Designing a minibinder against a DprA winged helix domain-containing protein

Target, DprA winged helix domain-containing protein: MACVTDGQPSESGRSMIEAVAAGARTAEDVARQTGLPLFRVRGGLRDLVASGLLVETADGYHRP

Starting binder: SRLMRRIKRRIRKGRRHFRRFMRRLARQARRAIRRGDRRRARRIIRRARNAAEDFKLDIVVIILQELRRDPNPSAEDIAEILAILAALQ

Structure prediction before any mutation:
């Protein structure tokens, strides 16, 4: 199950976006807040950044 | 030790999730191949490869997090940790 399909986030993708909006910055933060396995979170965040739904900076993950 | 039991428990839990995810990708890849959708099949295989590398990183993170909680590992604990890390190669 992908976190982004046709430019739209899946349920997992939305959970990760919500975690970042609530202050999560790292994959570990997002995994802790969402309850998703860390490998899923790493892949999902990569997908969300590639789709433009999140931005990765030196400070971690943010909303655009 | 308590440290090693926690590490092994977390790795075992993560491995169950990882296996489920990989089985799901395998089913998706088989469907794509049956349909002749080679672009989708390649994308699924790449996703599986990336997930395998990400899971190796997860094991390292688990170990580091647990060592942060319990900074006085025994020599036996260190040897077991090194064996786990060597197996990731």
């Amino acid at each position: 199950m992908a976190c982004v399909t046709d430019g739209q986030p899946s349920e997992s993708g939305r959970s990760m976006i919500e975690a970042v909006a609530a202050g999560a910055r790292t994959a570990e933060d997002v995994a802790r807040q969402t309850g998703l396995p860390l490998f899923r979170v790493r892949g999902g965040l990569r997908d969300l950044v590639a789709s433009g739904l999140l931005v990765e900076t030196a400070d971690g993950y943010h909303r655009p | 030790s308590r440290l090693m039991r926690r590490i092994k428990r977390r790795i075992r839990k993560g491995r169950r999730h990882f296996r489920r995810f990989m089985r799901r990708l395998a089913r998706q890849a088989r469907r794509a191949i049956r349909r002749g959708d080679r672009r989708r099949a390649r994308r699924i295989i790449r996703r599986a490869r990336n997930a395998a590398e990400d899971f190796k990183l997860d094991i390292v993170v688990i170990i580091l997090q647990e060592l942060r909680r319990d900074p006085n590992p025994s020599a036996e604990d260190i040897a077991e940790i090194l064996a786990i890390l060597a197996a990731l190669q």

All structures and binding effects described here are computed predictions that experiments would still have to confirm.

1. Problem: In the starting binder, the first parent sequence, F18 (helix 1) rests on target F39, A51 (helix 2) grazes it, and V61 (helix 2) meets target E28. If mutations F18M, A51I and V61I were made, would binding suffer? Solution: Yes, predicted binding suffers. The variant cannot be placed reliably on the target, so the cause is unclear, though losing an aromatic ring beside target F39 may contribute.

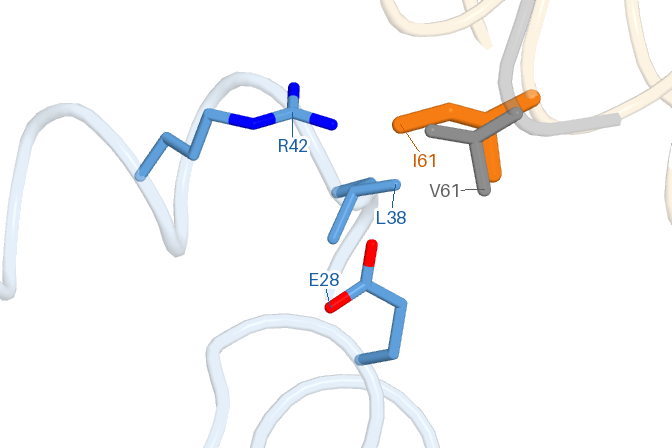
Binder V61I near target E28, L38 and R42, with the old side chain gray, the new one orange and target residues blue. The close-ups each come from a single predicted structure, whose polar contacts are dashed; the description keeps to bonds found in a majority of the models.

2. Problem: Binder F21 lies against target F39 and R40, binder F55 also meets F39, and binder R47 brushes target A2 and D47. Would F21D, R47K and F55W be worth keeping? Solution: No, modelled binding declines, and the new contacts are uncertain. Aspartate probably makes a poor neighbor for the target's phenyl ring, and tryptophan may crowd it.

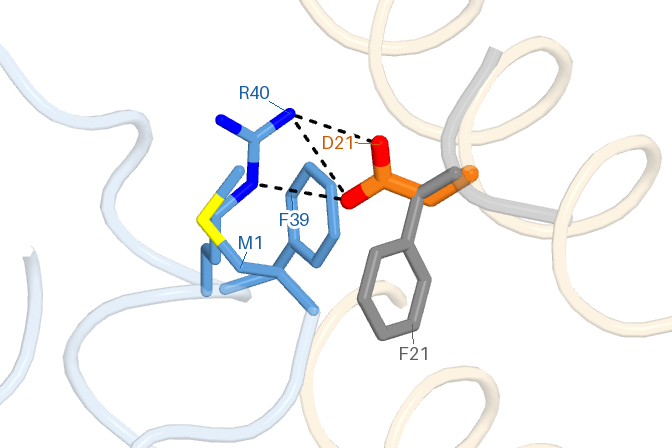
Binder F21D beside target M1, F39 and R40.

3. Problem: Binder H17 touches target P37, and binder R24 sits near the likewise positive target R40. Binder D58 contacts target L38 and F39, hydrogen-bonds to the F39 backbone and forms a salt bridge with R42. Is binding preserved with H17Y, R24V and D58W? Solution: No, it is predicted to fall sharply, with no dependable placement. Tryptophan cannot reproduce the carboxylate's bonds, which may outweigh any relief of charge repulsion.

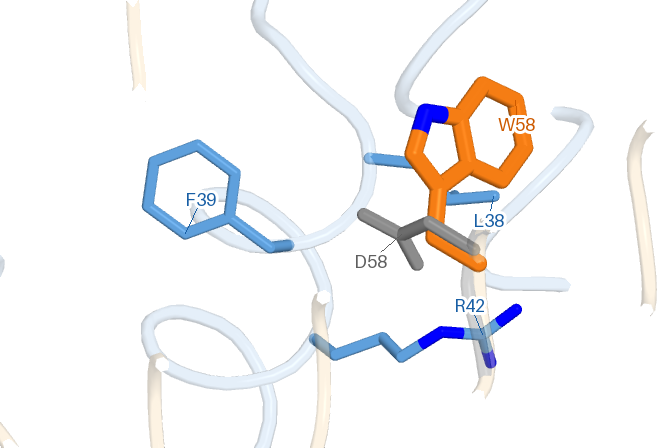
Binder D58W, overlaid on the parent's pose, with target L38, F39 and R42.

4. Problem: On helix 2, binder L57 skims target R42, while binder D58 bonds to that arginine and the target F39 backbone. What happens to binding with L57V and D58Q? Solution: It likely drops steeply. No clear binding arrangement emerges. Glutamine can hydrogen-bond but is neutral, so the lost charge is a plausible cause, although the two mutations are not separated.

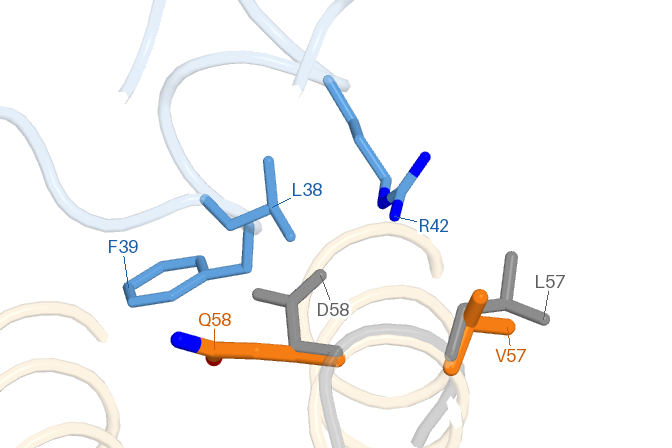
Binder D58Q and L57V, overlaid on the parent's pose, with target L38, F39 and R42.

5. Problem: Binder R24 is near target R40, while binder Q28 and L57 lightly touch target M1 and R42, respectively. If R24H, Q28V and L57W were made, would binding suffer? Solution: Yes, computed binding weakens, and the complex is poorly defined. Removing a repulsive charge is not enough here, perhaps because tryptophan is too bulky beside target R42.

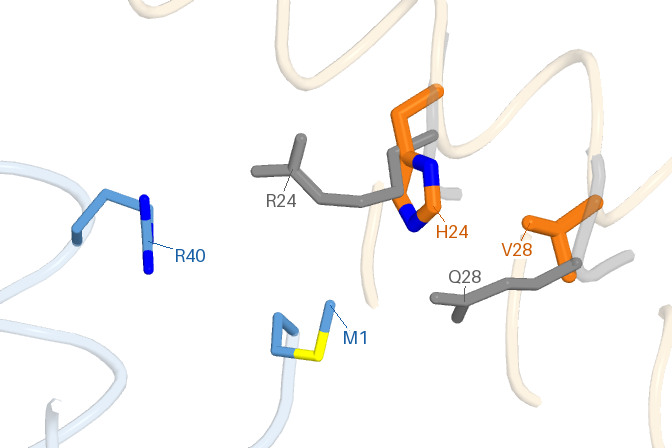
Binder R24H and Q28V near target M1 and R40.

6. Problem: Binder M4 and R68 make no lasting target contact, and binder Q28 just reaches target M1. Would M4I, Q28E and R68Q be worth adopting? Solution: Not especially; predicted binding barely changes, and the parent sequence stays. The binder's new E28 sits more fully against target M1, while I4 and Q68 remain unengaged, suggesting that these positions are peripheral.

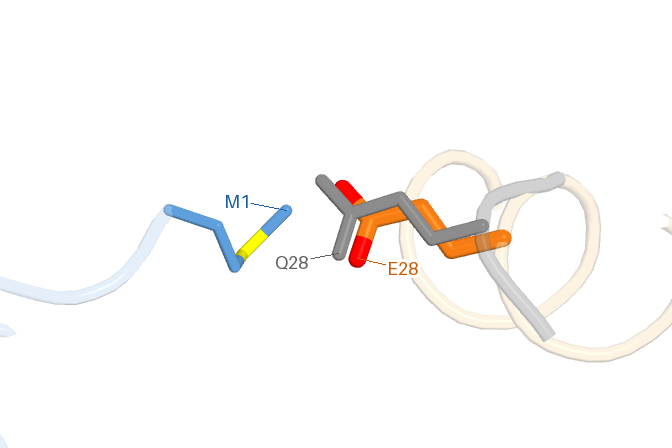
Binder Q28E beside target M1.

7. Problem: Binder F18, D54 and F55 all press against target F39, and D54 also touches target R42 and forms a salt bridge with target R46. Is binding preserved with F18L, D54Q and F55L? Solution: No, it is greatly reduced in the model, which finds no convincing fit. Leucines stay hydrophobic but may cover target F39 less well, and glutamine cannot keep the salt bridge.

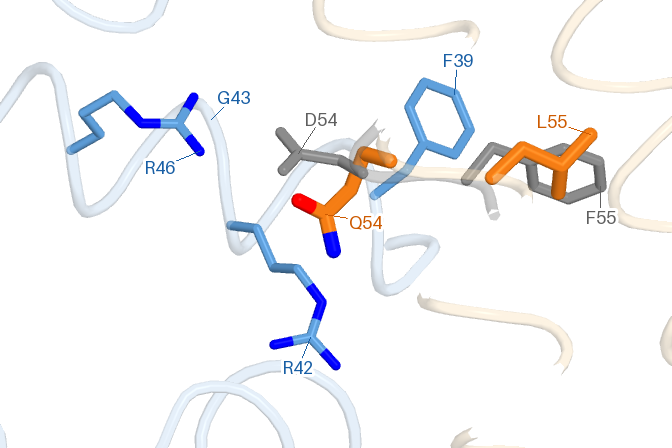
Binder D54Q and F55L, overlaid on the parent's pose, with target F39, R42, G43 and R46.

8. Problem: Binder F21 covers target F39 and R40, and binder D54 engages target F39, R42 and R46. What happens to binding with F21G and D54M? Solution: It likely goes down. The binder's position becomes uncertain. Glycine removes a packing surface and tends to loosen helices, while methionine removes a charge, and either could be responsible.

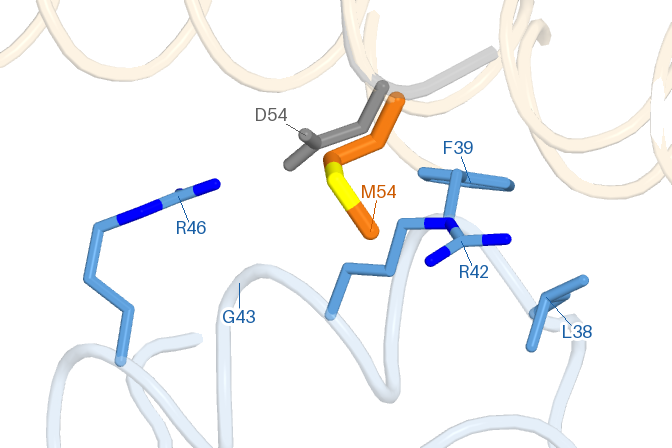
Binder D54M, overlaid on the parent's pose, with target L38, F39, R42, G43 and R46.

9. Problem: Binder N50 grazes target R46, binder D58 bonds to target R42 and the F39 backbone, and binder L64 has no steady partner. If N50Q, D58E and L64E were made, would binding suffer? Solution: No, predicted binding actually improves greatly, and all three enter the parent sequence. Binder E58 hydrogen-bonds to the backbone of both target L38 and F39, and the salt bridge to target R42 passes to binder D54. Binder Q50 still only grazes target R46, and binder E64 stays unengaged. Glutamate's longer reach is thus a plausible explanation, though it is not tested alone.

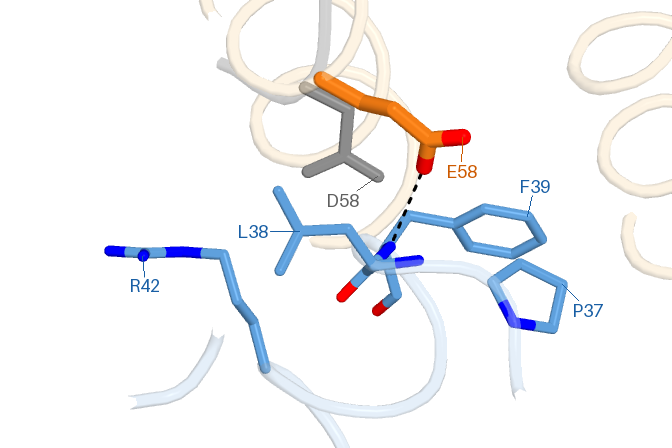
Binder D58E with target P37, L38, F39 and R42.

10. Problem: Binder R24 now touches target M1 near R40, binder L57 leans on target R42, and binder E58 holds the target backbone. Would R24K, L57Y and E58H be worth keeping? Solution: No, expected binding declines severely, leaving no trustworthy picture of the contacts. Histidine probably cannot match a carboxylate in accepting hydrogen bonds from neighboring backbone groups.

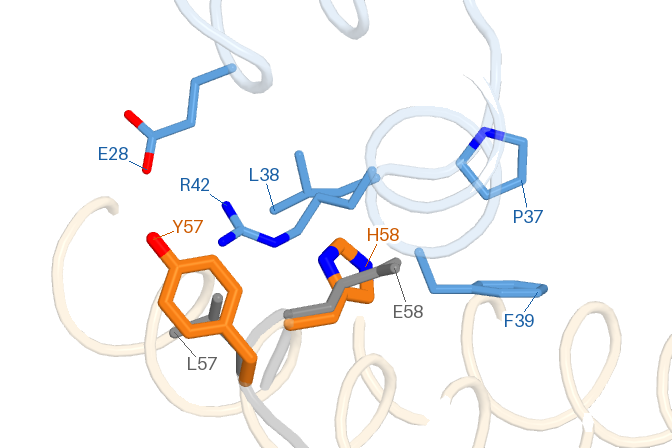
Binder E58H and L57Y, overlaid on the parent's pose, with target E28, P37, L38, F39 and R42.

11. Problem: Binder F21 contacts target M1, F39 and R40, while binder D54 pairs with target R42 and R46. Is binding preserved with F21W and D54H? Solution: No, computed binding is much weaker, and the geometry is unresolved. Histidine lacks the negative charge that suits those arginines, and tryptophan's larger rings may not fit.

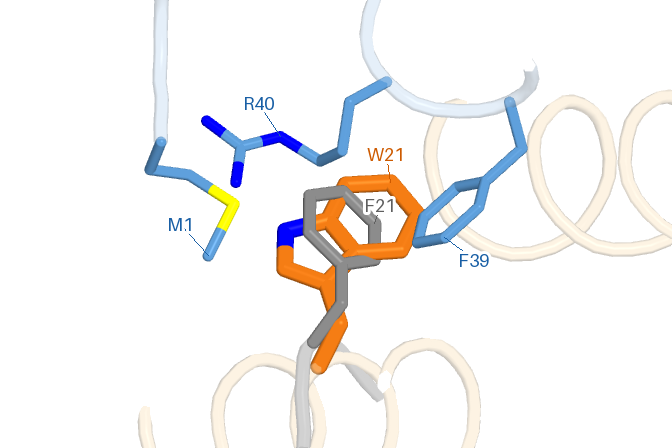
Binder F21W, overlaid on the parent's pose, with target M1, F39 and R40.

12. Problem: Binder F18 meets target F39, binder R24 meets target M1, and binder E58 bonds to the target backbone. What happens to binding with F18M, R24M and E58P? Solution: It likely plunges, and no reliable complex is predicted. Proline cannot make glutamate's hydrogen bonds and may distort helix 2, while the lost ring may add to the cost.

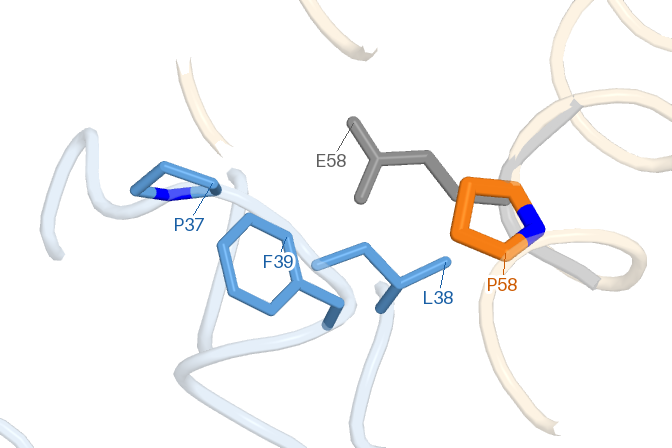
Binder E58P, overlaid on the parent's pose, with target P37, L38 and F39.

13. Problem: Binder F18 rests on target F39, and binder E58 grips the backbone of target L38 and F39. If F18L and E58S were made, would binding suffer? Solution: Yes, predicted binding suffers badly, with no settled placement. Serine is polar but probably too short to make the same bonds, and the smaller leucine may share the blame.

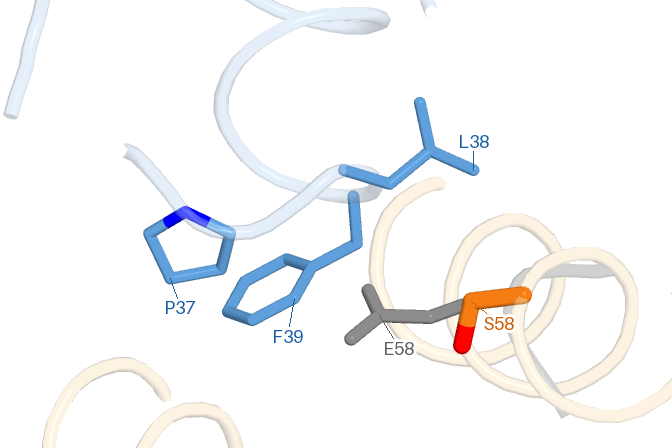
Binder E58S, overlaid on the parent's pose, with target P37, L38 and F39.

14. Problem: Binder F21 lies against target M1, F39 and R40, and binder L57 against target R42. Would F21Y and L57V be worth adopting? Solution: Yes, modelled binding improves, and both join the parent sequence. Binder Y21 and V57 keep the same partners, so the contacts do not explain the gain. L57V also appears in trial 4, which points suspicion there toward D58Q.

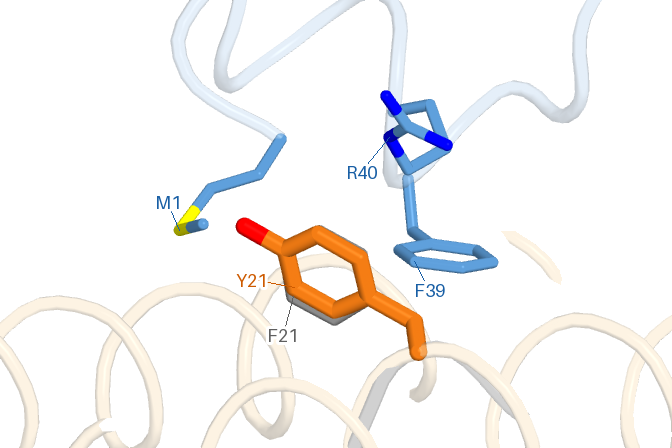
Binder F21Y with target M1, F39 and R40.

15. Problem: Binder R47 now forms a salt bridge with target D47, binder A51 skims target F39, and binder V57 contacts target R42. Is binding preserved with R47K, A51S and V57P? Solution: No, it is predicted to be far weaker. Binder K47 loses the bridge and only brushes target M1 and A2, while S51 still skims target F39 and P57 hardly reaches target R42. Binder D54 also loses its bridge to target R42, and binder E58 its hydrogen bond to target L38, suggesting that proline disturbs helix 2.

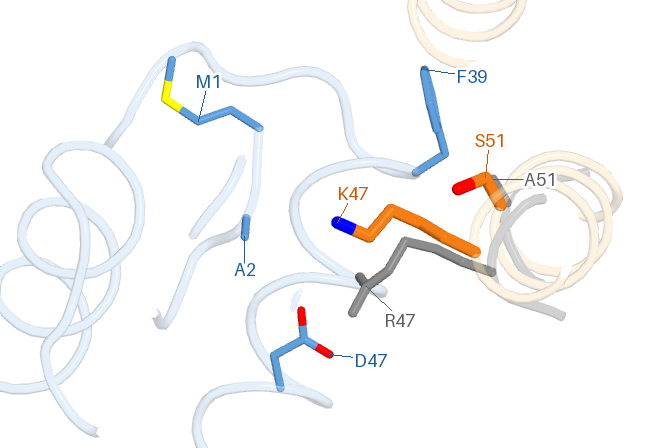
Binder R47K and A51S with target M1, A2, F39 and D47.

16. Problem: Binder R47 pairs with target D47, and binder A51 sits at the edge of target F39. What happens to binding with R47L and A51V? Solution: It likely falls a long way, and the new contacts cannot be assigned. Leucine cannot form the salt bridge, and valine may crowd a space that suits alanine.

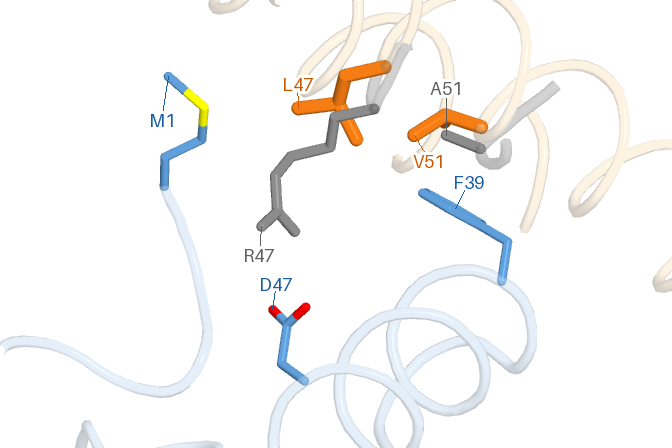
Binder R47L and A51V with target M1, F39 and D47.

17. Problem: Binder H17 rests on target P37, and binder Y21 on target M1, F39 and R40. If H17M and Y21F were made, would binding suffer? Solution: No, it is expected to hold steady, and the parent sequence is retained. Binder M17 still meets target P37, and binder F21 keeps target F39 and R40 but loses M1. The ring seems to matter more than its hydroxyl, unless the mutations offset each other.

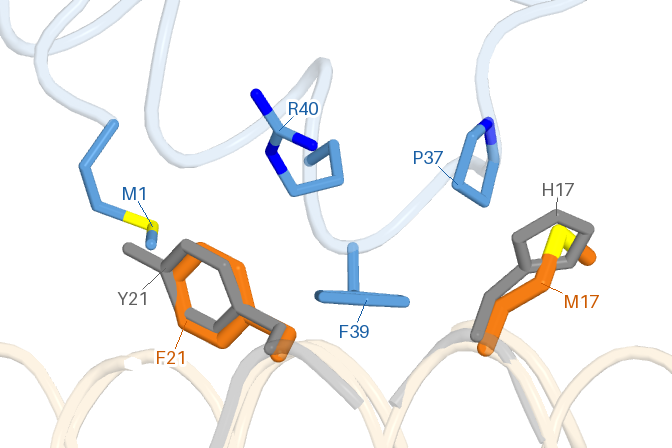
Binder Y21F and H17M with target M1, P37, F39 and R40.

18. Problem: Binder Q50 now lies along target R46, and binder E58 bonds to the backbone of target L38 and F39. Would Q50D and E58I be worth keeping? Solution: No, computed binding declines heavily, without a credible fit. Isoleucine's side chain cannot hydrogen-bond, and a new acid near target R46 apparently does not compensate.

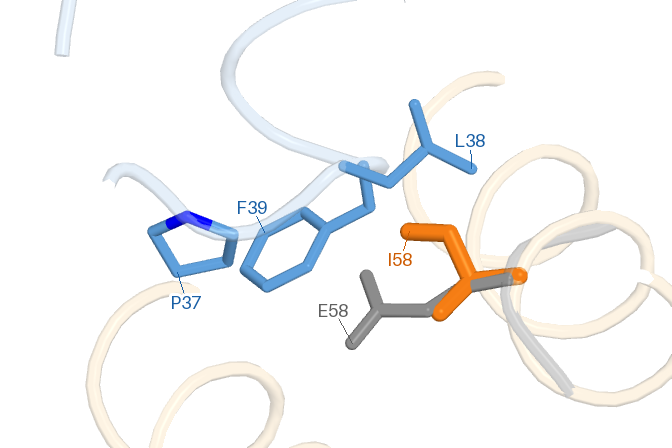
Binder E58I, overlaid on the parent's pose, with target P37, L38 and F39.

19. Problem: Binder R47 bridges to target D47, and binder F55 presses on target F39. Is binding preserved with R47G and F55A? Solution: No, predicted binding is sharply reduced. Binder G47 has no lasting contact, and binder A55 scarcely reaches target F39. The lost charge pair, the lost aromatic packing or both could account for the decline.

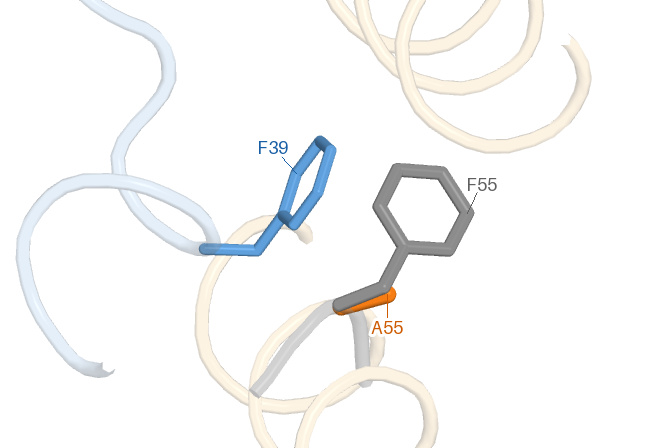
Binder F55A beside target F39.

The best design comes from trial 14. It carries F21Y, N50Q, L57V, D58E and L64E, has a confidently modelled interface, and is predicted to bind far better than the start.

Final binder: SRLMRRIKRRIRKGRRHFRRYMRRLARQARRAIRRGDRRRARRIIRRARQAAEDFKVEIVVIIEQELRRDPNPSAEDIAEILAILAALQ

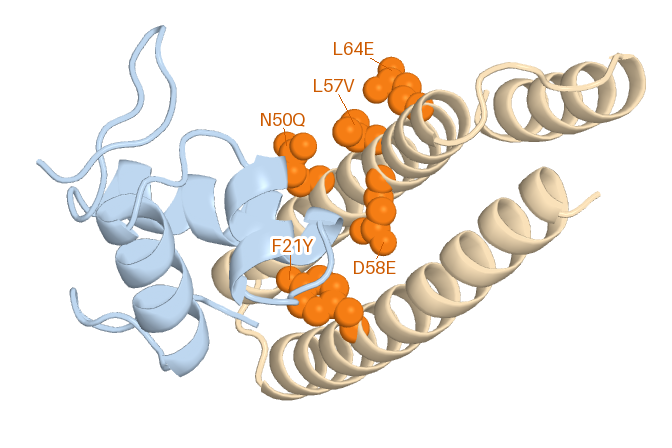
The final complex, with the target pale blue, the binder pale orange and side chains that differ from the start as orange spheres.

The predictions favor a binder that surrounds target F39 with aromatic rings and sets acids against the nearby backbone and arginines. Binder F18, F55 and a tyrosine or phenylalanine at position 21 supply the rings. Glutamate at binder position 58 reaches the backbone of target L38 and F39, binder D54 pairs with target R42 and R46, and binder R47 pairs with target D47. Around this core, histidine or methionine at binder position 17 meets target P37, while binder Q50 lies on target R46, binder V57 on target R42, and binder V61 on target E28 and L38.

The predictions disfavor removing the acid at binder position 54 or 58, replacing binder R47, exchanging the core rings for nonaromatic residues or tryptophan, and putting proline or a large aromatic residue at position 57. Because every trial combines mutations, these preferences for individual positions remain inferences.